The surface this minibinder covers is mostly helical, a patch of aliphatic and aromatic side chains interspersed with polar and charged ones. It belongs to a bacterial STAS/SEC14 domain-containing protein.

Target sequence: MEYTITPSVDGMCIILKVKGNITRKSALQMNLEAHALGRQLQIKRYYVDATEARNADNPLEDYDLAHSDMRQTEGIDKQALVAALISPDDHSHDFMETVSKNAGLHFKLFTDPDEAKRYLKETILG

The starting binder has 66 residues and three helices: MREYREARRRAEAVVRRNAGDPEEAAEVLLDLYYAMVATGARDPAILDALLDLLAEYGVNLPRRPR

Folding the sequences together gives this model.
């Protein structure tokens, strides 16, 4: 799995571009790096371009990522607002969205980049 | 066989990491099972392991044909 993490040009969000197979371990590592940058820049909004990636893990690993890793690991902003762009025919992330929501994480899937960006701009953070 | 045993081992590990008592363990297993059903995440070995573990915690759910 390869990824890049950069702030958006307008400074509104952290942009992750992900390529390849996402696993529990690689997802946690990527999120720790992204959230460290977000904390440094005081950014709580994340745009994840996963159109060239797939979730390669099974439901048990997905559950642990959402309910253990993302909720309990120091360095993870549990209030982060995440919009993930996926290919329209990619259903590999659907379970992760469900268990993330059940864990109280703000992770939502989109197939339209404009909707994802609008969601990030218009959602009020507490 | 081998798929089931691995699925069961992994499910037991998920319970250990996320539950501190038997009631929490049953809740973790139920959340996981229903999330799989709701999203159509069909993995027969994982579903069977979850149902078996739930039964061991006193929660008996109907099984569906494969």
């Amino acid at each position: 799995m390869e990824y890049t993490i950069t702030p958006s040009v307008d400074g509104m969000c952290i942009i992750l571009k992900v390529k390849g197979n996402i696993t529990r371990k690689s997802a946690l590592q990527m999120n720790l790096e992204a959230h460290a940058l977000g904390r440094q820049l005081q950014i709580k909004r994340y745009y994840v371009d996963a159109t060239e990636a797939r979730n390669a893990d099974n439901p048990l690993e997905d559950y642990d990522l959402a309910h253990s890793d993302m909720r309990q690991t120091e360095g993870i902003d549990k209030q982060a607002l995440v919009a993930a762009l996926i290919s329209p025919d990619d259903h590999s992330h659907d379970f992760m969205e469900t268990v993330s929501k059940n864990a109280g994480l703000h992770f939502k899937l989109f197939t339209d980049p404009d909707e994802a960006k609008r969601y990030l701009k218009e959602t009020i953070l507490g | 066989m081998r798929e089931y045993r691995e699925a069961r081992r992994r499910a037991e590990a998920v319970v250990r990491r996320n539950a501190g008592d038997p009631e929490e363990a049953a809740e973790v297993l139920l959340d996981l099972y229903y999330a799989m059903v709701a999203t159509g995440a069909r993995d027969p070995a994982i579903l069977d392991a979850l149902l078996d573990l739930l039964a061991e915690y006193g929660v008996n759910l109907p099984r569906r044909p494969r």

Every structure and outcome here is a computational prediction, with no experimental measurement behind it. Each variant is made from, and compared with, the best design so far, called the template.

Ile46Val, in the binder's third helix, is inferior by the score. Isoleucine rests against the target's Asn58, Pro59 and Leu60, while the valine variant cannot be placed reliably on the target. Losing a carbon may leave this patch too loosely covered.

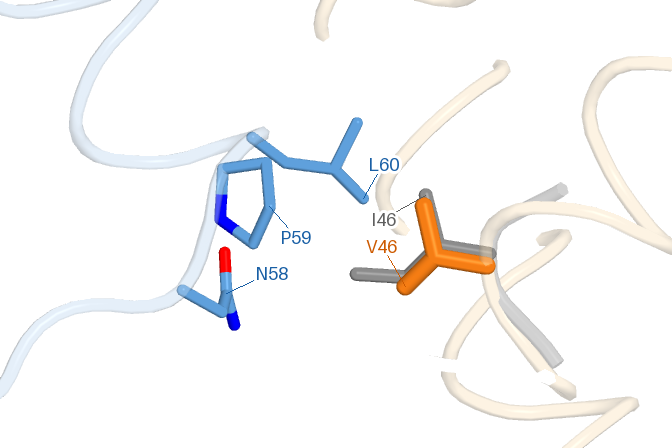
Ile46Val beside target Asn58, Pro59 and Leu60, with the old side chain gray, the new one orange and target residues blue. Only one of the repeated predictions is pictured each time, with dashes for its possible hydrogen bonds; only those that persist from model to model count as bonds in the text.

Leu32Trp, in the second helix, is expected to give a weaker binder. Leucine lies against the target's Leu60 and Tyr63. With tryptophan no dependable binding arrangement emerges, perhaps because its double ring is too large for the space.

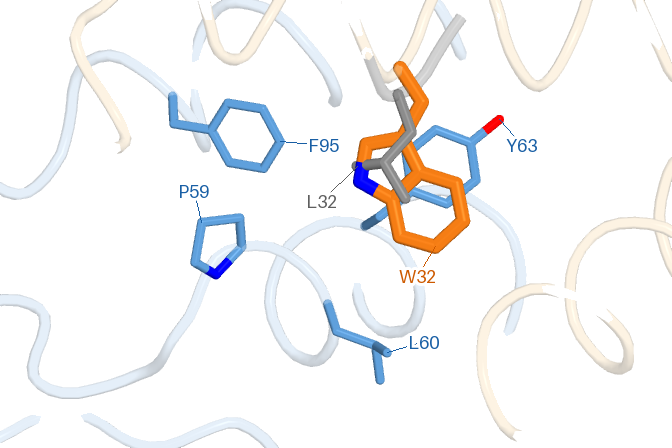
Leu32Trp with target Pro59, Leu60, Tyr63 and Phe95.

Val14Gln, in the first helix, is disfavored by the calculation. Valine touches the same target pair, Leu60 and Tyr63, and a longer, polar side chain probably suits them less well. The variant's placement is too uncertain to confirm this.

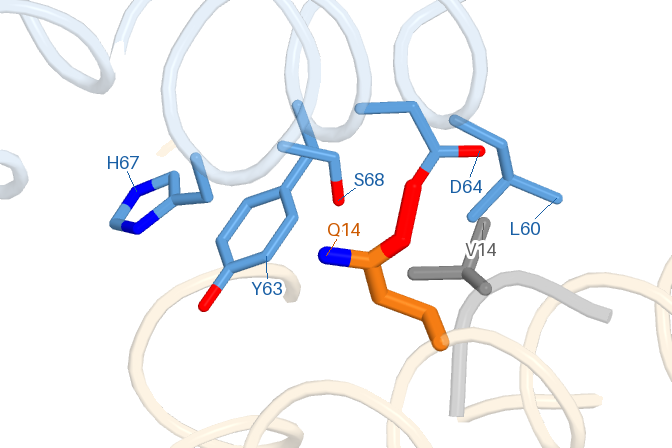
Val14Gln with target Leu60, Tyr63 and Asp64.

Arg10Gln, also in the first helix, is far superior by the score and becomes the template. Arginine forms a salt bridge with the target's Glu61, whereas glutamine hydrogen-bonds to Asn58 and leans on Leu60. The shorter, neutral side chain seems to gain more from this close fit than it loses with the charge pair.

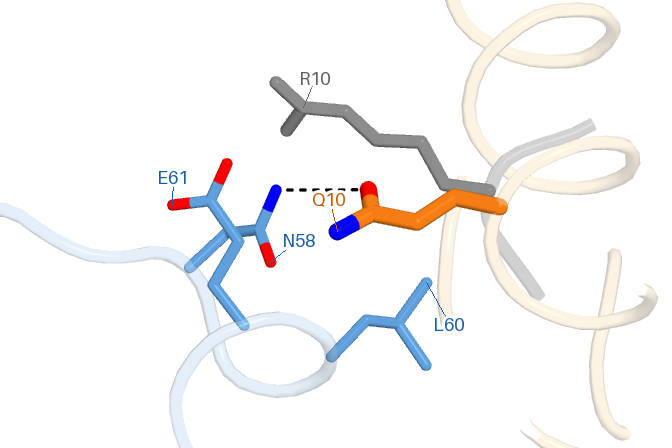
Arg10Gln with target Asn58, Leu60 and Glu61.

Ala11Met, one position along, is expected to make a much weaker binder. Both residues touch the target's Leu60, but with methionine, binder Val14 loses Leu60 and binder Asn18 loses Tyr63 and Asp64. The extra bulk may prop the first helix away from the target.

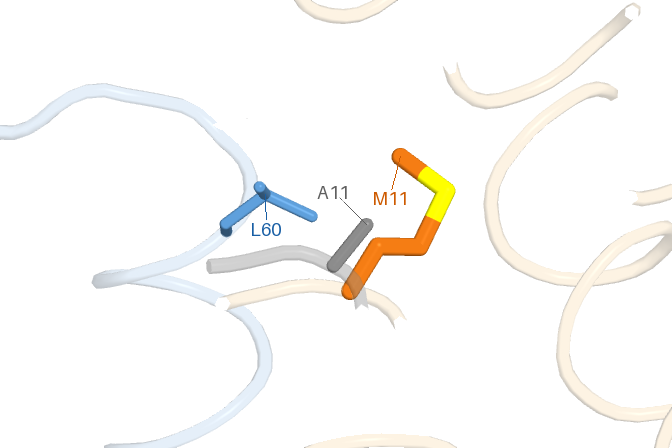
Ala11Met beside target Leu60.

Ile46Tyr is strongly disfavored. Tyrosine keeps the target's Pro59 and Leu60 but gives up Asn58, and binder Ala11 parts from Leu60. Taken with the valine result, this suggests that the site is sized for isoleucine.

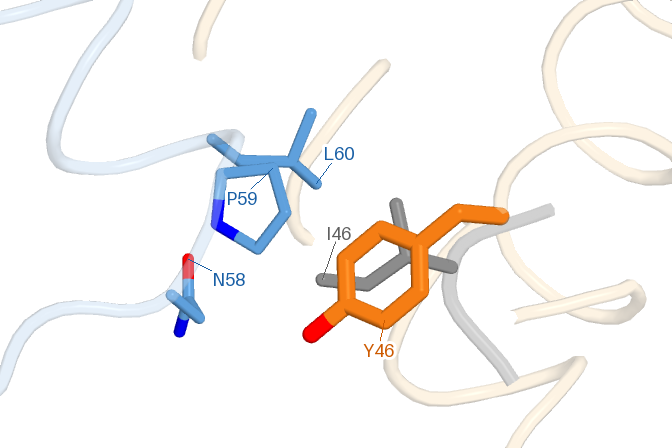
Ile46Tyr with target Asn58, Pro59 and Leu60.

Ala7Glu/Arg17Asn/Leu32His/Ala35Leu, spanning the first two helices, is far inferior by the score. In the template, Ala7 grazes the target's Leu60, Arg17 pairs with Asp64, Leu32 meets Leu60 and Tyr63, and Ala35 sits against Phe95. The variant yields no trustworthy complex. Removing a salt bridge or putting polar histidine into a hydrophobic contact could be responsible, but no single mutation can be blamed.

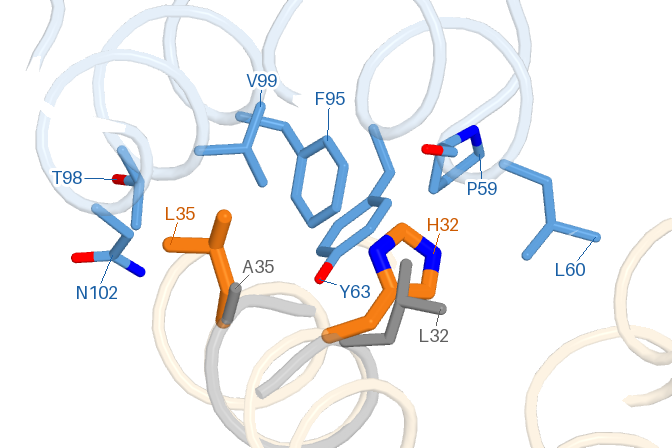
Leu32His and Ala35Leu, laid onto the earlier design's pose, with target residues including Leu60, Tyr63 and Phe95.

Met1Ser, at the binder's amino terminus, is favored by the calculation and carried forward. Neither residue makes lasting contact with the target, so the interface does not explain the gain.

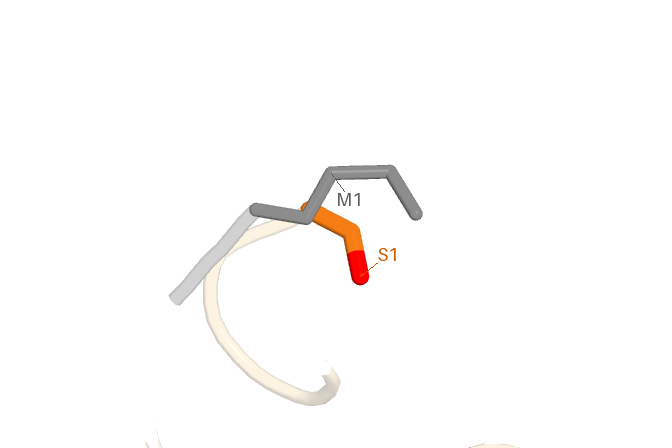
Met1Ser, with no target residue close enough to draw.

With Leu32Ile, the design is expected to be a stronger binder, and the mutation joins the template. Isoleucine contacts the target's Leu60 and Tyr63 just as leucine does. It has the same size but branches nearer the backbone, so a better match of shape is a plausible reason.

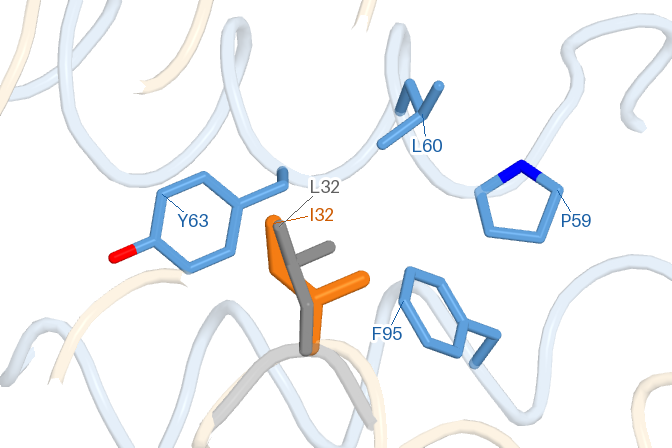
Leu32Ile with target Pro59, Leu60, Tyr63 and Phe95.

Asp21Thr, in a binder loop, is about level by the score and is not kept. Neither side chain engages the target consistently, which fits the lack of effect.

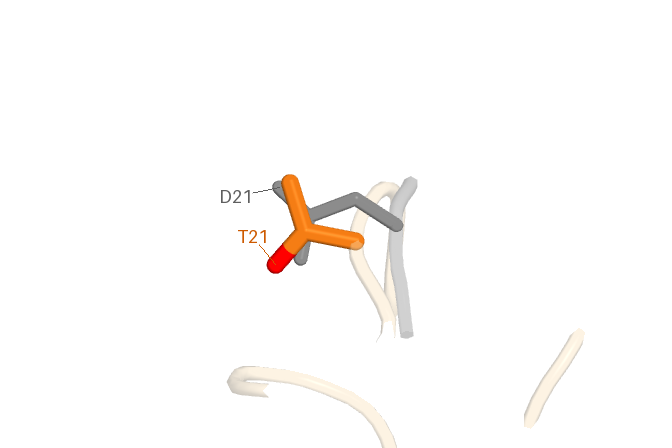
Asp21Thr, with no target residue near enough to show.

Asn18Leu/Ala26Val/Arg42Asp/Leu47Glu is superior by the score, and all four mutations enter the template. In the first helix, Asn18 touches the target's Tyr63 and hydrogen-bonds to Asp64. Leucine gives up that bond but spreads across Tyr63, His67 and Ser68. The other three positions have no persistent target contact before or after. Meanwhile, the binder's unchanged Asp31 settles against Tyr63 and gains hydrogen bonds to it and to the target's Asn102. The broader interface may explain the improvement, though the credit cannot be divided among the four.

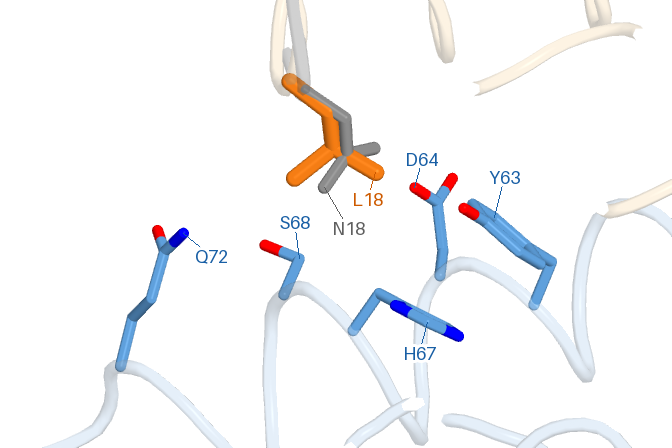
Asn18Leu with target Tyr63, Asp64, His67, Ser68 and Gln72.

Thr39Ser, in the second helix, leaves predicted binding essentially unchanged, and threonine stays. Serine retains the target's Asp94 and Phe95 but no longer reaches Thr98. Binder Ala41 picks up a contact with Phe95, which may offset the missing methyl group.

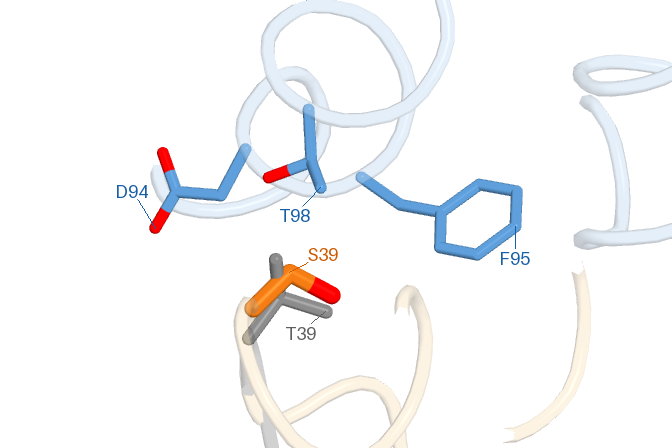
Thr39Ser with target Asp94, Phe95 and Thr98.

Met36Trp, a turn earlier in that helix, is heavily disfavored by the calculation. Like methionine, tryptophan spans the target's Pro59 and Phe95. However, binder Thr39 loses Asp94, and binder Ile46 loses Asn58 and Leu60. The rigid ring probably disturbs packing that a flexible methionine can accommodate.

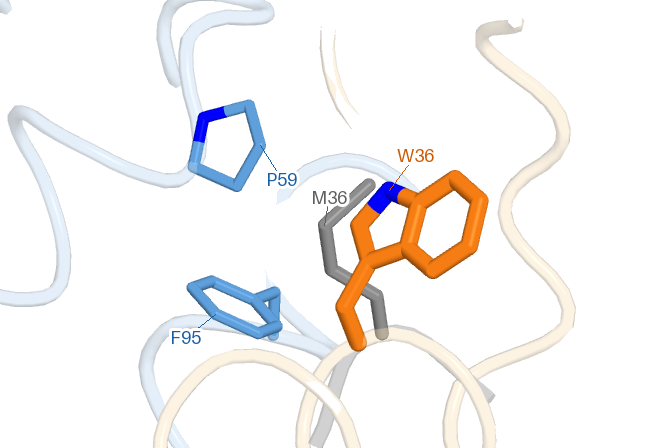
Met36Trp with target Pro59 and Phe95.

Val14Phe is expected to bind much more weakly. In this template valine contacts the target's Tyr63. Phenylalanine adds Asp64, and binder Asp43 gains Pro59, but binder Ala11 loses Leu60 and binder Leu18 loses Tyr63 and His67. The larger residue appears to win its extra contact by displacing its neighbors.

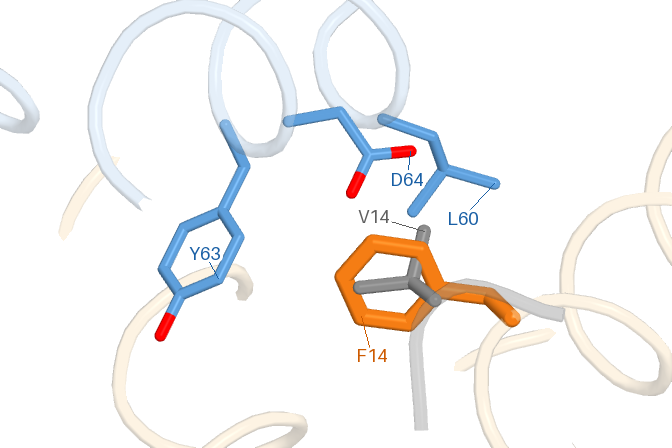
Val14Phe with target Leu60, Tyr63 and Asp64.

Ala7Trp, in the first helix, comes out far inferior by the score. Alanine only brushes the target's Leu60. Tryptophan reaches Asn58, and the hydrogen bond from binder Gln10 to that residue disappears, suggesting that the ring crowds out a more useful interaction.

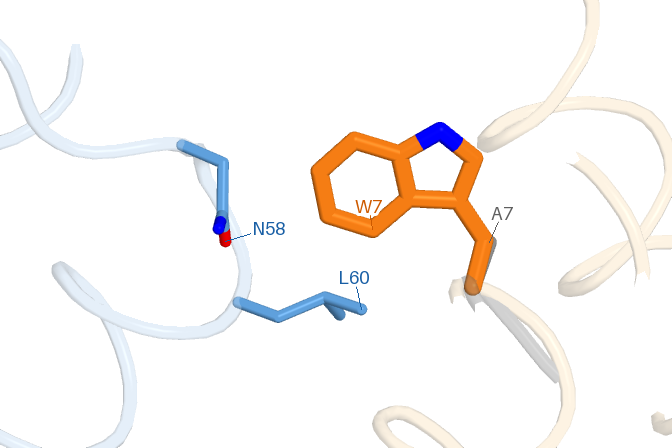
Ala7Trp with target Asn58 and Leu60.

Thr39Glu is disfavored by the calculation. Glutamate keeps threonine's contacts with the target's Phe95 and Thr98 and adds a hydrogen bond to Thr98, but it brings a negative charge close to Asp94. Binder Asp31 also loses its bond to Asn102. Repulsion and the lost bond probably outweigh the gain, consistent with neutral serine being tolerated here.

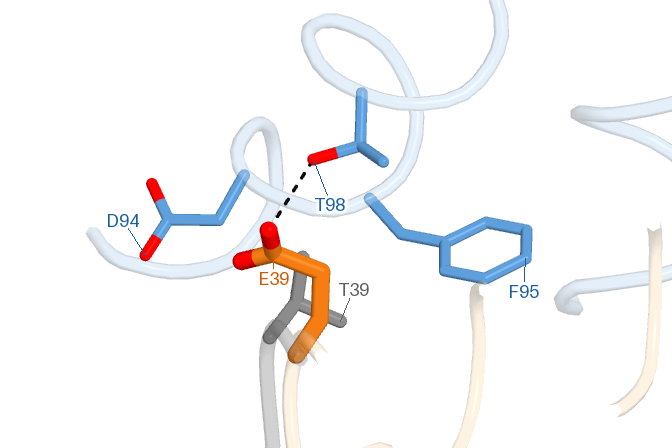
Thr39Glu with target Asp94, Phe95 and Thr98.

The best design overall carries Met1Ser/Arg10Gln/Asn18Leu/Ala26Val/Leu32Ile/Arg42Asp/Leu47Glu. It is far superior to the start by the score, and its interface is predicted with confidence.

Its sequence is: SREYREARRQAEAVVRRLAGDPEEAVEVLLDIYYAMVATGADDPAIEDALLDLLAEYGVNLPRRPR

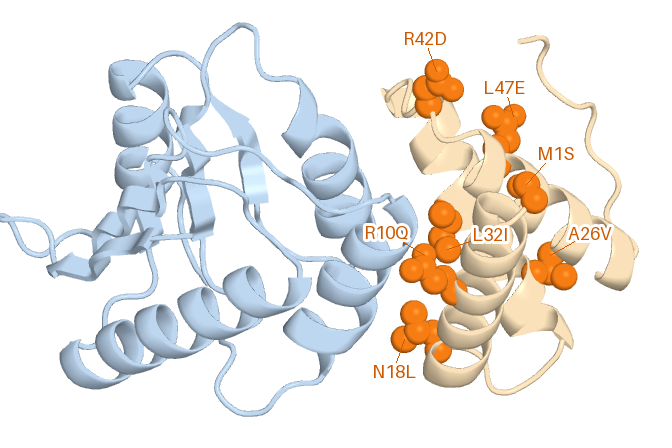
The whole final complex, with the target pale blue, the binder pale orange and side chains that differ from the start as orange spheres.

The predictions favor a binder that covers the target's Pro59, Leu60, Tyr63 and Phe95 with small and medium hydrophobic side chains. On the binder, that means Ala11 against Leu60, Val14 and Val28 against Tyr63, and Ile32 touching both. Binder Ile46 covers Asn58 through Leu60, while Ala35 and Met36 meet Phe95. Binder Leu18 extends the patch to His67 and Ser68, although it is favored only as part of a group.

Around this core, the calculations prefer neutral Gln10 bonding to the target's Asn58, and a small, uncharged threonine or serine at binder position 39. The best model also has binder Asp31 bonding to Tyr63 and Asn102, and binder Arg17 pairing with Asp64 despite the target's nearby Arg24.

The predictions argue against large aromatic residues at binder positions 7, 14, 32, 36 and 46, as well as methionine at 11, glutamine at 14, valine at 46 and a negative charge beside the target's Asp94. On this surface, they favor side chains that fit without costing their neighbors contact with the target.